Mutations in a nanobody designed against an HdeA/HdeB family protein

The target is an HdeA/HdeB family protein from Asticcacaulis: MFGRLVMGMMLVAGAAQAQTAVPPAPVPQSSKQELEEFAKGCAAVYLMAADTAKGDDLSQAMVRGASTVDYYRQSTGLTAEQVNQAITDMRDRLTERLARNPQPSLKELRANCDAAFSRAGG

The starting nanobody, numbered sequentially rather than by an antibody scheme, is: QVQLVESGGGLVQAGGSLRLSCAASGSEATVASYGWYRQAPGKQRELVAAIKVKLAKYYADSVKGRFTLSRDNAKNTVYLQMNSLKPEDTAVYYCNVYGRSVYWGQGTQVTVSS

Computed backbone of the complex, before any changes:
């Protein structure tokens, strides 16, 4: 899903909102870097969603989070340690942003990530 | 940083049992969820079981009633008790941890002979 570079359905313009970890909805022709920033943000969002998720929602958050991390690693070519650090940094930034300004909420941020999976059929 | 140590894999006859362990170590203050995934040759990796700090659990339909996941929060360790093993359970089993990032173990082989 995130591990496949599928034209049109996986493209997301995330660059302008990188500090909030809220990339906008996918657009055609997003650059590789924009997709990578979107994936990094979504990995953090799914990690945070898993903290409160239960049952099938926990499964979805974990599976989609892992798929998103796999895509980020494969696309960037970073080592596992570098990927983990990048996602940790993003999660810390998002936590601080939500404490300072709760809008958009974590639920709204996740909806953008889920839309990318829905478009890819997953 | 988090390091995961998996253990307990091996060769077992069909109908037998194994207990997998996954111990997380490192400076992470909070671990939200542990997951066990498995991957058989030529197949996609699948989530088999997951457990949260509050003991809420998930099991894939293919293992419900046969696998039991438990957690020792004091040790940051989870255990996967696998009973009534079948040849189709043969796979490399991976522990992962959803904390501040996603961390993976190196995997442990489980082989179930008929």
């Amino acid at each position: 899903m995130f591990g496949r570079l599928v034209m049109g359905m996986m493209l997301v313009a995330g660059a302008a909102q990188a500090q909030t970890a809220v990339p906008p909805a996918p657009v055609p022709q997003s650059s590789k870097q924009e997709l990578e920033e979107f994936a990094k943000g979504c990995a953090a969002v799914y990690l945070m969603a898993a903290d409160t998720a239960k049952g099938d929602d926990l499964s979805q958050a974990m599976v989609r989070g892992a798929s998103t991390v796999d895509y980020y690693r494969q696309s960037t070519g970073l080592t596992a340690e570098q990927v983990n650090q990048a996602i940790t940094d993003m999660r810390d930034r998002l936590t601080e942003r939500l404490a300072r300004n709760p809008q958009p909420s974590l639920k709204e941020l996740r909806a953008n990530c889920d839309a990318a999976f829905s478009r890819a059929g997953g | 940083q988090v390091q995961l140590v998996e253990s307990g894999g091996g060769l077992v006859q069909a109908g037998g049992s194994l207990r997998l362990s996954c111990a997380a170590s490192g400076s992470e203050a909070t671990v939200a969820s542990y997951g066990w995934y498995r991957q058989a040759p030529g197949k996609q990796r699948e989530l088999v079981a997951a457990i949260k700090v509050k003991l809420a659990k998930y099991y894939a339909d293919s293992v419900k009633g046969r696998f039991t996941l438990s957690r020792d929060n004091a040790k940051n360790t989870v255990y996967l008790q696998m009973n009534s093993l079948k040849p189709e359970d043969t796979a490399v089993y991976y522990c992962n941890v959803y904390g501040r990032s996603v961390y993976w173990g190196q995997g442990t082989q489980v082989t179930v002979s008929s």

Every structure and binding outcome here comes from prediction, not measurement.

Trial 1 makes A32L/G99A in the binder. Ala32 in CDR1 has no steady contact, while the backbone of Gly99 in CDR3 hydrogen-bonds to target Arg91. Against the target, this form is predicted to perform far worse than the parent sequence, meaning the best design so far, which is replaced only when a trial improves on it. No reliable pose emerges, and the loss cannot be assigned to either mutation alone.

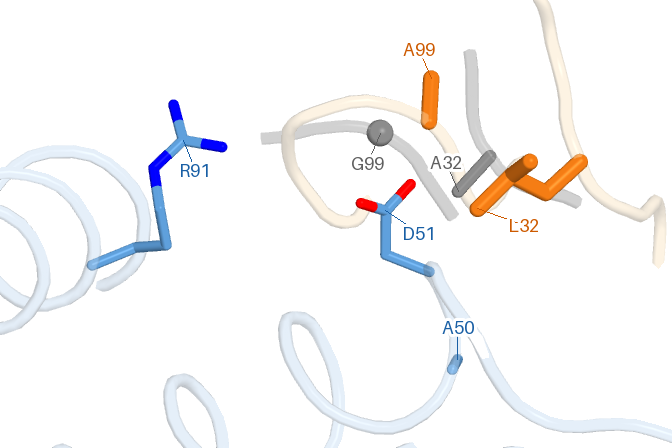
A32L/G99A is shown with target Ala50, Asp51 and Arg91, with old side chains gray, new ones orange and target residues blue. Each close-up shows one of several predicted models, with close polar atoms joined by dashes; the text follows the consensus of the predictions, so the two can differ.

Trial 2 concerns Y58D in CDR2, where the tyrosine rests against target Ser59. The mutation hurts predicted binding. The aspartate cannot be placed with confidence, but it removes a broad ring that probably supplies useful packing.

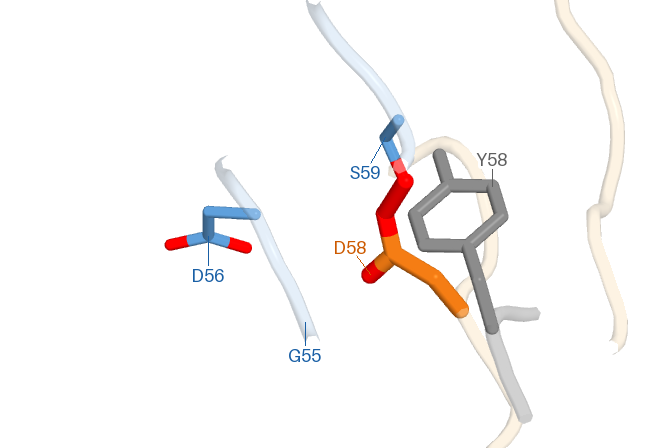
Y58D is shown with target Gly55, Asp56 and Ser59.

Trial 3 makes Y98L in CDR3. Tyr98 packs against target Leu47, Ala50 and Met62 and hydrogen-bonds to the target backbone at Met62 and Ala66. With this mutation, the binder is expected to be an essentially unchanged partner, and the parent sequence stays. Leucine still touches target Leu47 and Met62. Elsewhere, binder Gln1 gains a hydrogen bond to target Asn84 and binder Val102 meets target Ala66, while binder Arg45 loses its salt bridge to target Asp70. The tyrosine's hydrogen bonds appear dispensable, although these other shifts may compensate.

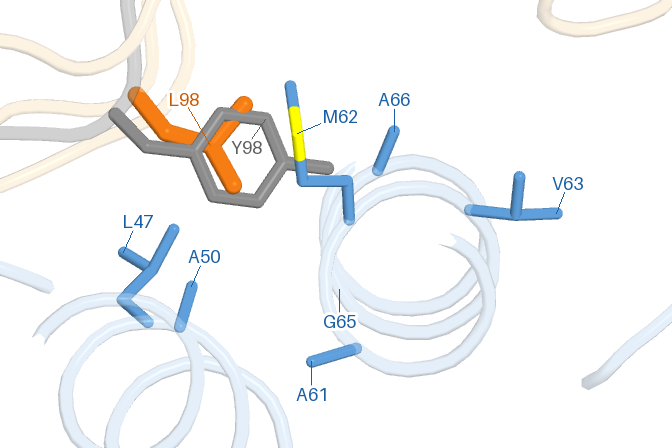
Y98L is shown with target residues including Leu47, Ala50, Met62 and Ala66.

Trial 4 introduces S33Y at a CDR1 serine with no stable target contact. The S33Y form performs worse than the parent sequence in the prediction. Its pose is uncertain; one possibility is that the large ring crowds the loop or the interface.

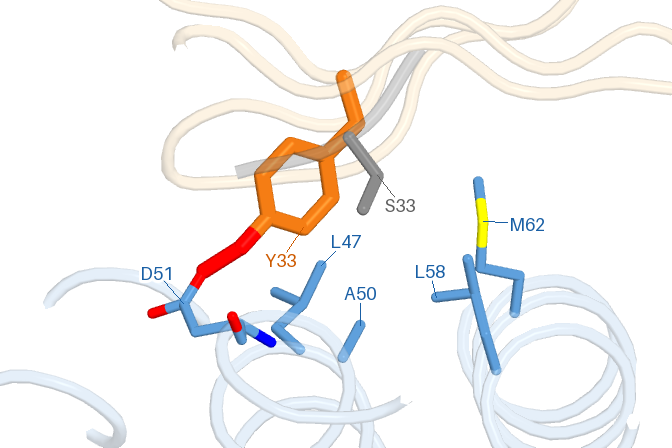
S33Y is shown with target Leu47, Ala50, Asp51, Leu58 and Met62.

Trial 5 turns to A32G/Y98D, trimming an alanine that lacks a steady partner and replacing the tyrosine that lies on target Leu47, Ala50 and Met62. The pair weakens modelled binding and gives no dependable complex. A charge may be costly on this nonpolar patch, though glycine could also loosen CDR1.

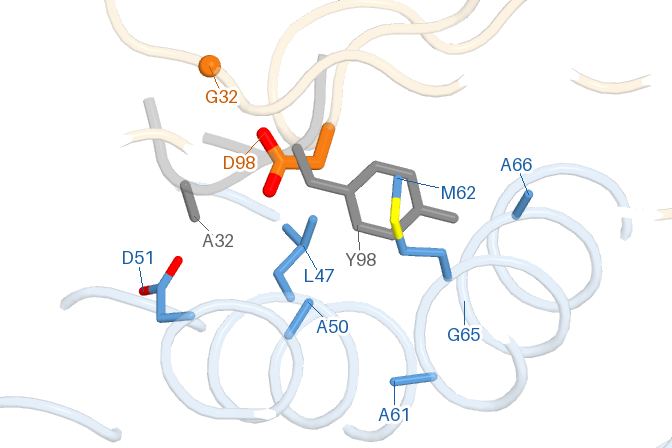
A32G/Y98D is shown with target residues including Leu47, Ala50, Asp51 and Met62.

Trial 6 makes S33G/Y34P in CDR1, where Ser33 has no lasting contact and Tyr34 only grazes target Met62. Built this way, the binder is expected to be a looser partner. Its contacts are unresolved. Glycine adds flexibility and proline removes a backbone hydrogen-bond donor, so either might disturb the local fold.

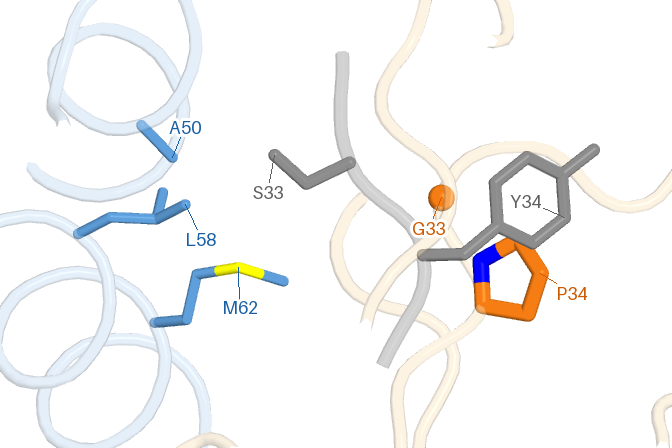
S33G/Y34P is shown with target Ala50, Leu58 and Met62.

Trial 7, Y98K, replaces the ring that covers target Leu47, Ala50 and Met62 with lysine. This form is computed to perform worse than the parent sequence. No clear binding arrangement results, but the outcome suggests that the patch disfavors a charged group, which would have to shed water to sit there.

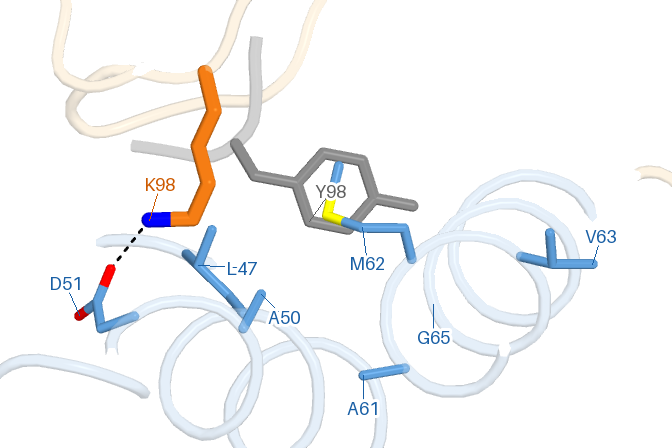
Y98K is shown with target residues including Leu47, Ala50, Asp51 and Met62.

Trial 8 examines R100T in CDR3. The arginine lies along target Thr88 and forms a salt bridge with target Asp92. The mutation harms predicted binding and leaves the pose in doubt. Short, neutral threonine cannot make that salt bridge, which is a likely cause.

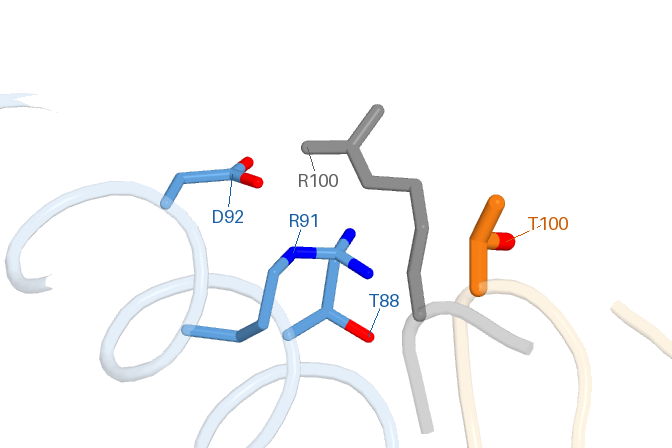
R100T is shown with target Thr88, Arg91 and Asp92.

Trial 9 makes Y58R, exchanging the ring against target Ser59 for a long, positive side chain. The target is predicted to find this binder a looser partner. No trustworthy contacts emerge, but flexible arginine may be a poor substitute for a rigid packing surface.

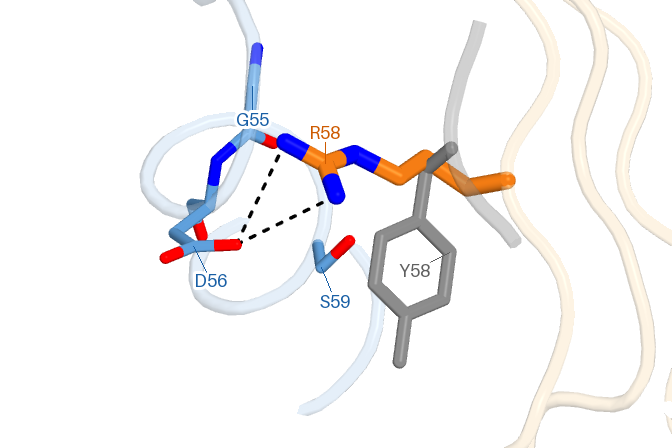
Y58R is shown with target Gly55, Asp56 and Ser59.

Trial 10 introduces A56D in CDR2, where the alanine has no consistent contact. The A56D form is predicted to perform better and becomes the parent sequence. The new aspartate packs against Lys54 in a target loop. Their opposite charges plausibly help, although no salt bridge is modelled.

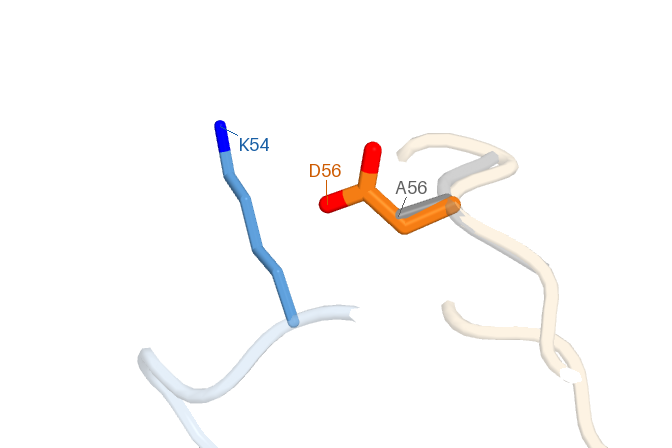
A56D is shown with target Lys54.

Trial 11 takes up G99R, at the glycine whose backbone bonds to target Arg91. It hurts computed binding. The backbone hydrogen bond survives, while target Val63 trades contact with binder Leu47 for binder Tyr37. These contacts do not explain the loss.

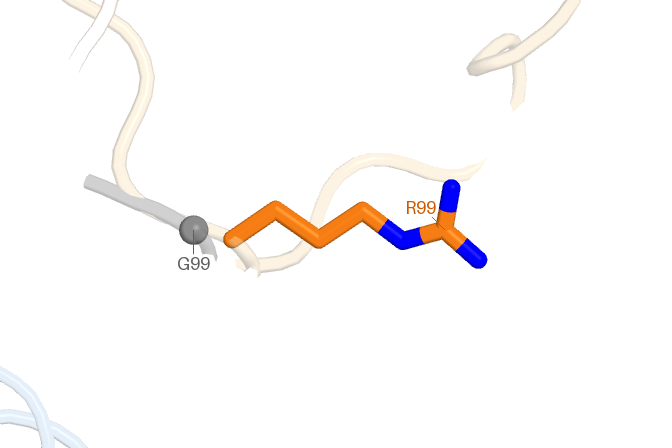
G99R is shown with no target residue near enough to draw.

Trial 12 makes D56E/Y58Q, changing the binder residues that touch target Lys54 and Ser59, respectively. With both mutations, the binder is expected to be a far looser partner. It has no well-defined pose. Losing the ring may contribute, but the effect of the longer acid cannot be separated from it.

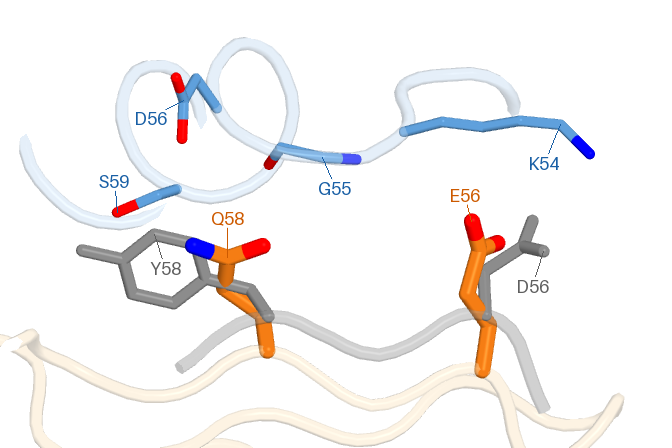
D56E/Y58Q is shown with target Lys54, Gly55, Asp56 and Ser59.

Trial 13, R100Q, replaces the arginine that engages target Thr88 and Asp92. This form performs far worse than the parent sequence in the prediction and cannot be positioned reliably. Glutamine is longer than threonine but also neutral, which supports the inference that the positive charge matters.

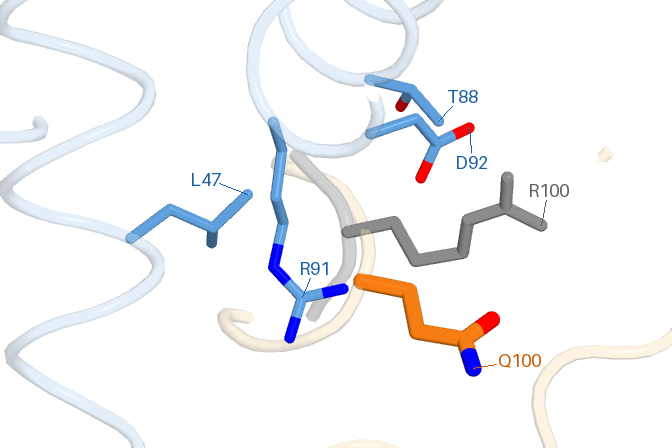
R100Q is shown with target Leu47, Thr88, Arg91 and Asp92.

Trial 14 concerns Y58G, which removes the side chain lying against target Ser59. It greatly weakens predicted binding. The geometry of the complex is uncertain, and lost packing may be compounded by a more mobile backbone.

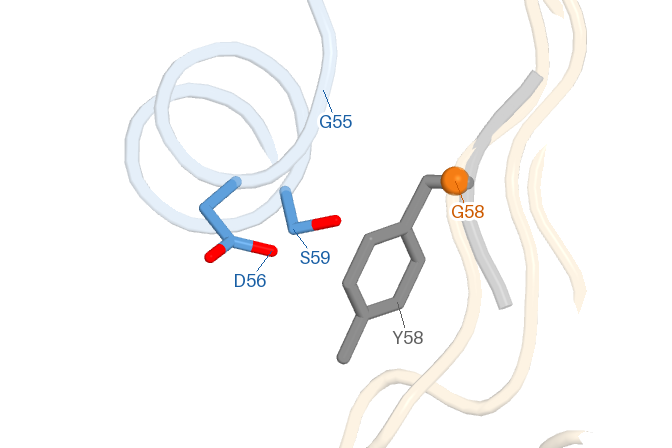
Y58G is shown with target Gly55, Asp56 and Ser59.

Trial 15 makes Y58V/S101G. Binder Tyr58 touches target Ser59, and Ser101 in CDR3 both packs against and hydrogen-bonds to target Asn84. The resulting binder is modelled as a looser partner. Valine meets target Gly55 instead, and glycine only brushes target Leu47, Asn84 and Thr88. The backbone of binder Val102 gains a hydrogen bond to Asn84, apparently too little compensation, and either mutation could be responsible.

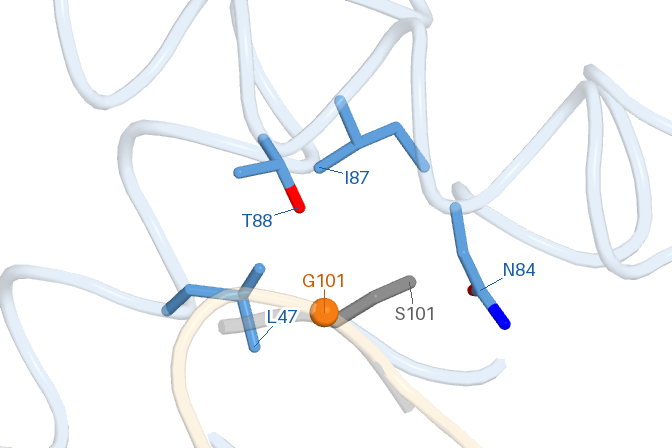
S101G is shown with target Leu47, Asn84, Ile87 and Thr88.

Trial 16 repeats Y58R, now alongside A56D, again replacing the ring on target Ser59. This form is predicted to perform worse than the parent sequence. Here the arginine packs against target Gly55 and Asp56, forms a salt bridge with that aspartate and hydrogen-bonds to target Ser59. The added contacts do not account for the outcome; perhaps they fail to repay the cost of ordering and desolvating arginine.

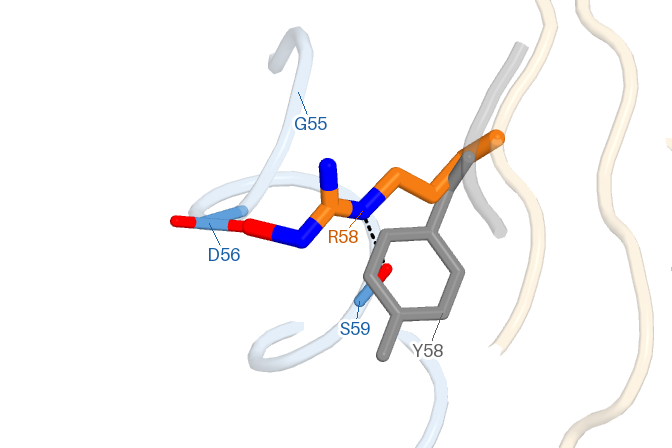
Y58R is shown with target Gly55, Asp56 and Ser59.

Trial 17 examines Y98N. In the current parent sequence, Tyr98 lies on target Leu47 and Met62 and hydrogen-bonds to the target backbone at Met62 and Ala66. The mutation helps predicted binding and is carried forward. Asparagine retains only the packing against target Leu47, so the contacts leave the gain unexplained. Taken with the leucine, lysine and aspartate variants, it suggests that this position accepts smaller side chains if they are neutral.

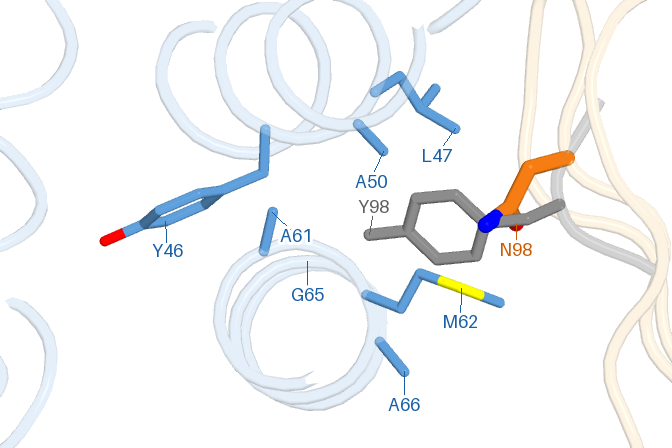
Y98N is shown with target residues including Tyr46, Leu47, Met62 and Ala66.

Trial 18 makes A32M/K57T. Binder Ala32 now lightly touches target Asp51, while Lys57 in CDR2 has no steady contact. With the pair in place, the binder is expected to be a tighter partner, and both mutations are kept. Methionine packs against target Asp51, whereas threonine remains without a partner. The added reach at position 32 is a plausible reason, but no trial isolates either mutation.

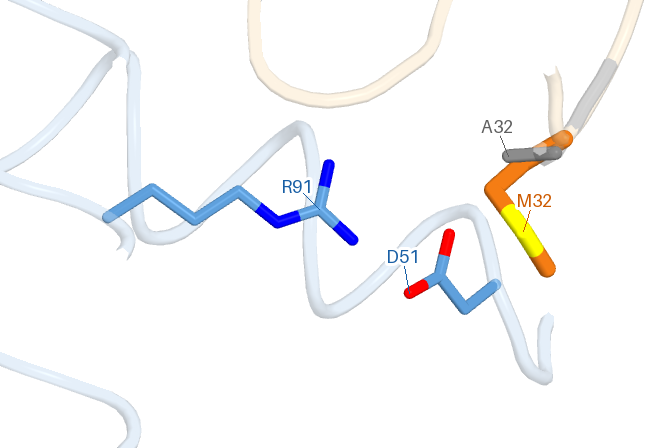
A32M is shown with target Asp51 and Arg91.

The best design overall carries A32M/A56D/K57T/Y98N. It is predicted to bind far better than the starting nanobody, with moderate confidence in the modelled interface. Its sequence is: QVQLVESGGGLVQAGGSLRLSCAASGSEATVMSYGWYRQAPGKQRELVAAIKVKLDTYYADSVKGRFTLSRDNAKNTVYLQMNSLKPEDTAVYYCNVNGRSVYWGQGTQVTVSS

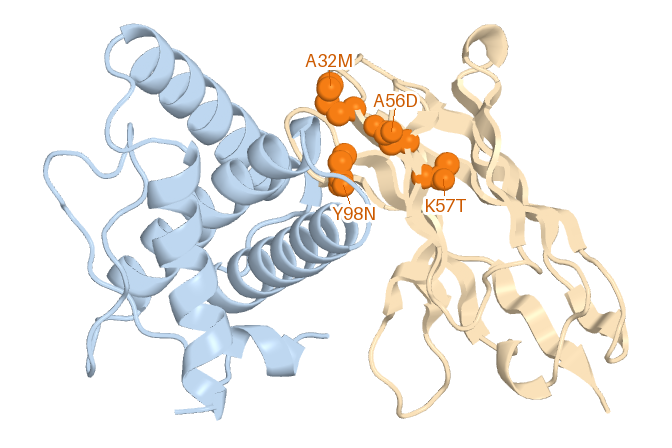
The final complex is shown with the target pale blue, the binder pale orange and the side chains that differ from the start as orange spheres.

For this largely helical site, the predictions favor a nonpolar center bordered by polar and charged contacts. Binder Leu47 and Ala50 cover target Met62, binder Val102 meets target Leu47 and Val69, and binder Trp104 rests on target Ala66. Binder Tyr37 and Lys52 hydrogen-bond to the target backbone, and binder Arg45 pairs with target Asp70. These positions are never mutated, so their value is inferred from the model alone.

Among the binder positions tested, the predictions favor arginine at 100 opposite target Asp92, tyrosine at 58 against target Ser59, aspartate at 56 beside target Lys54, and a neutral residue at 98 on target Leu47, with asparagine the best of those tried. They favor Met32 and Thr57 as a pair, and retaining Gly99 and, less certainly, Ser101. They disfavor a charge at 98, a neutral replacement at 100, a bulky ring at 33, the glycine and proline pair at 33 and 34, and every tested substitute for Tyr58, even one that adds a salt bridge.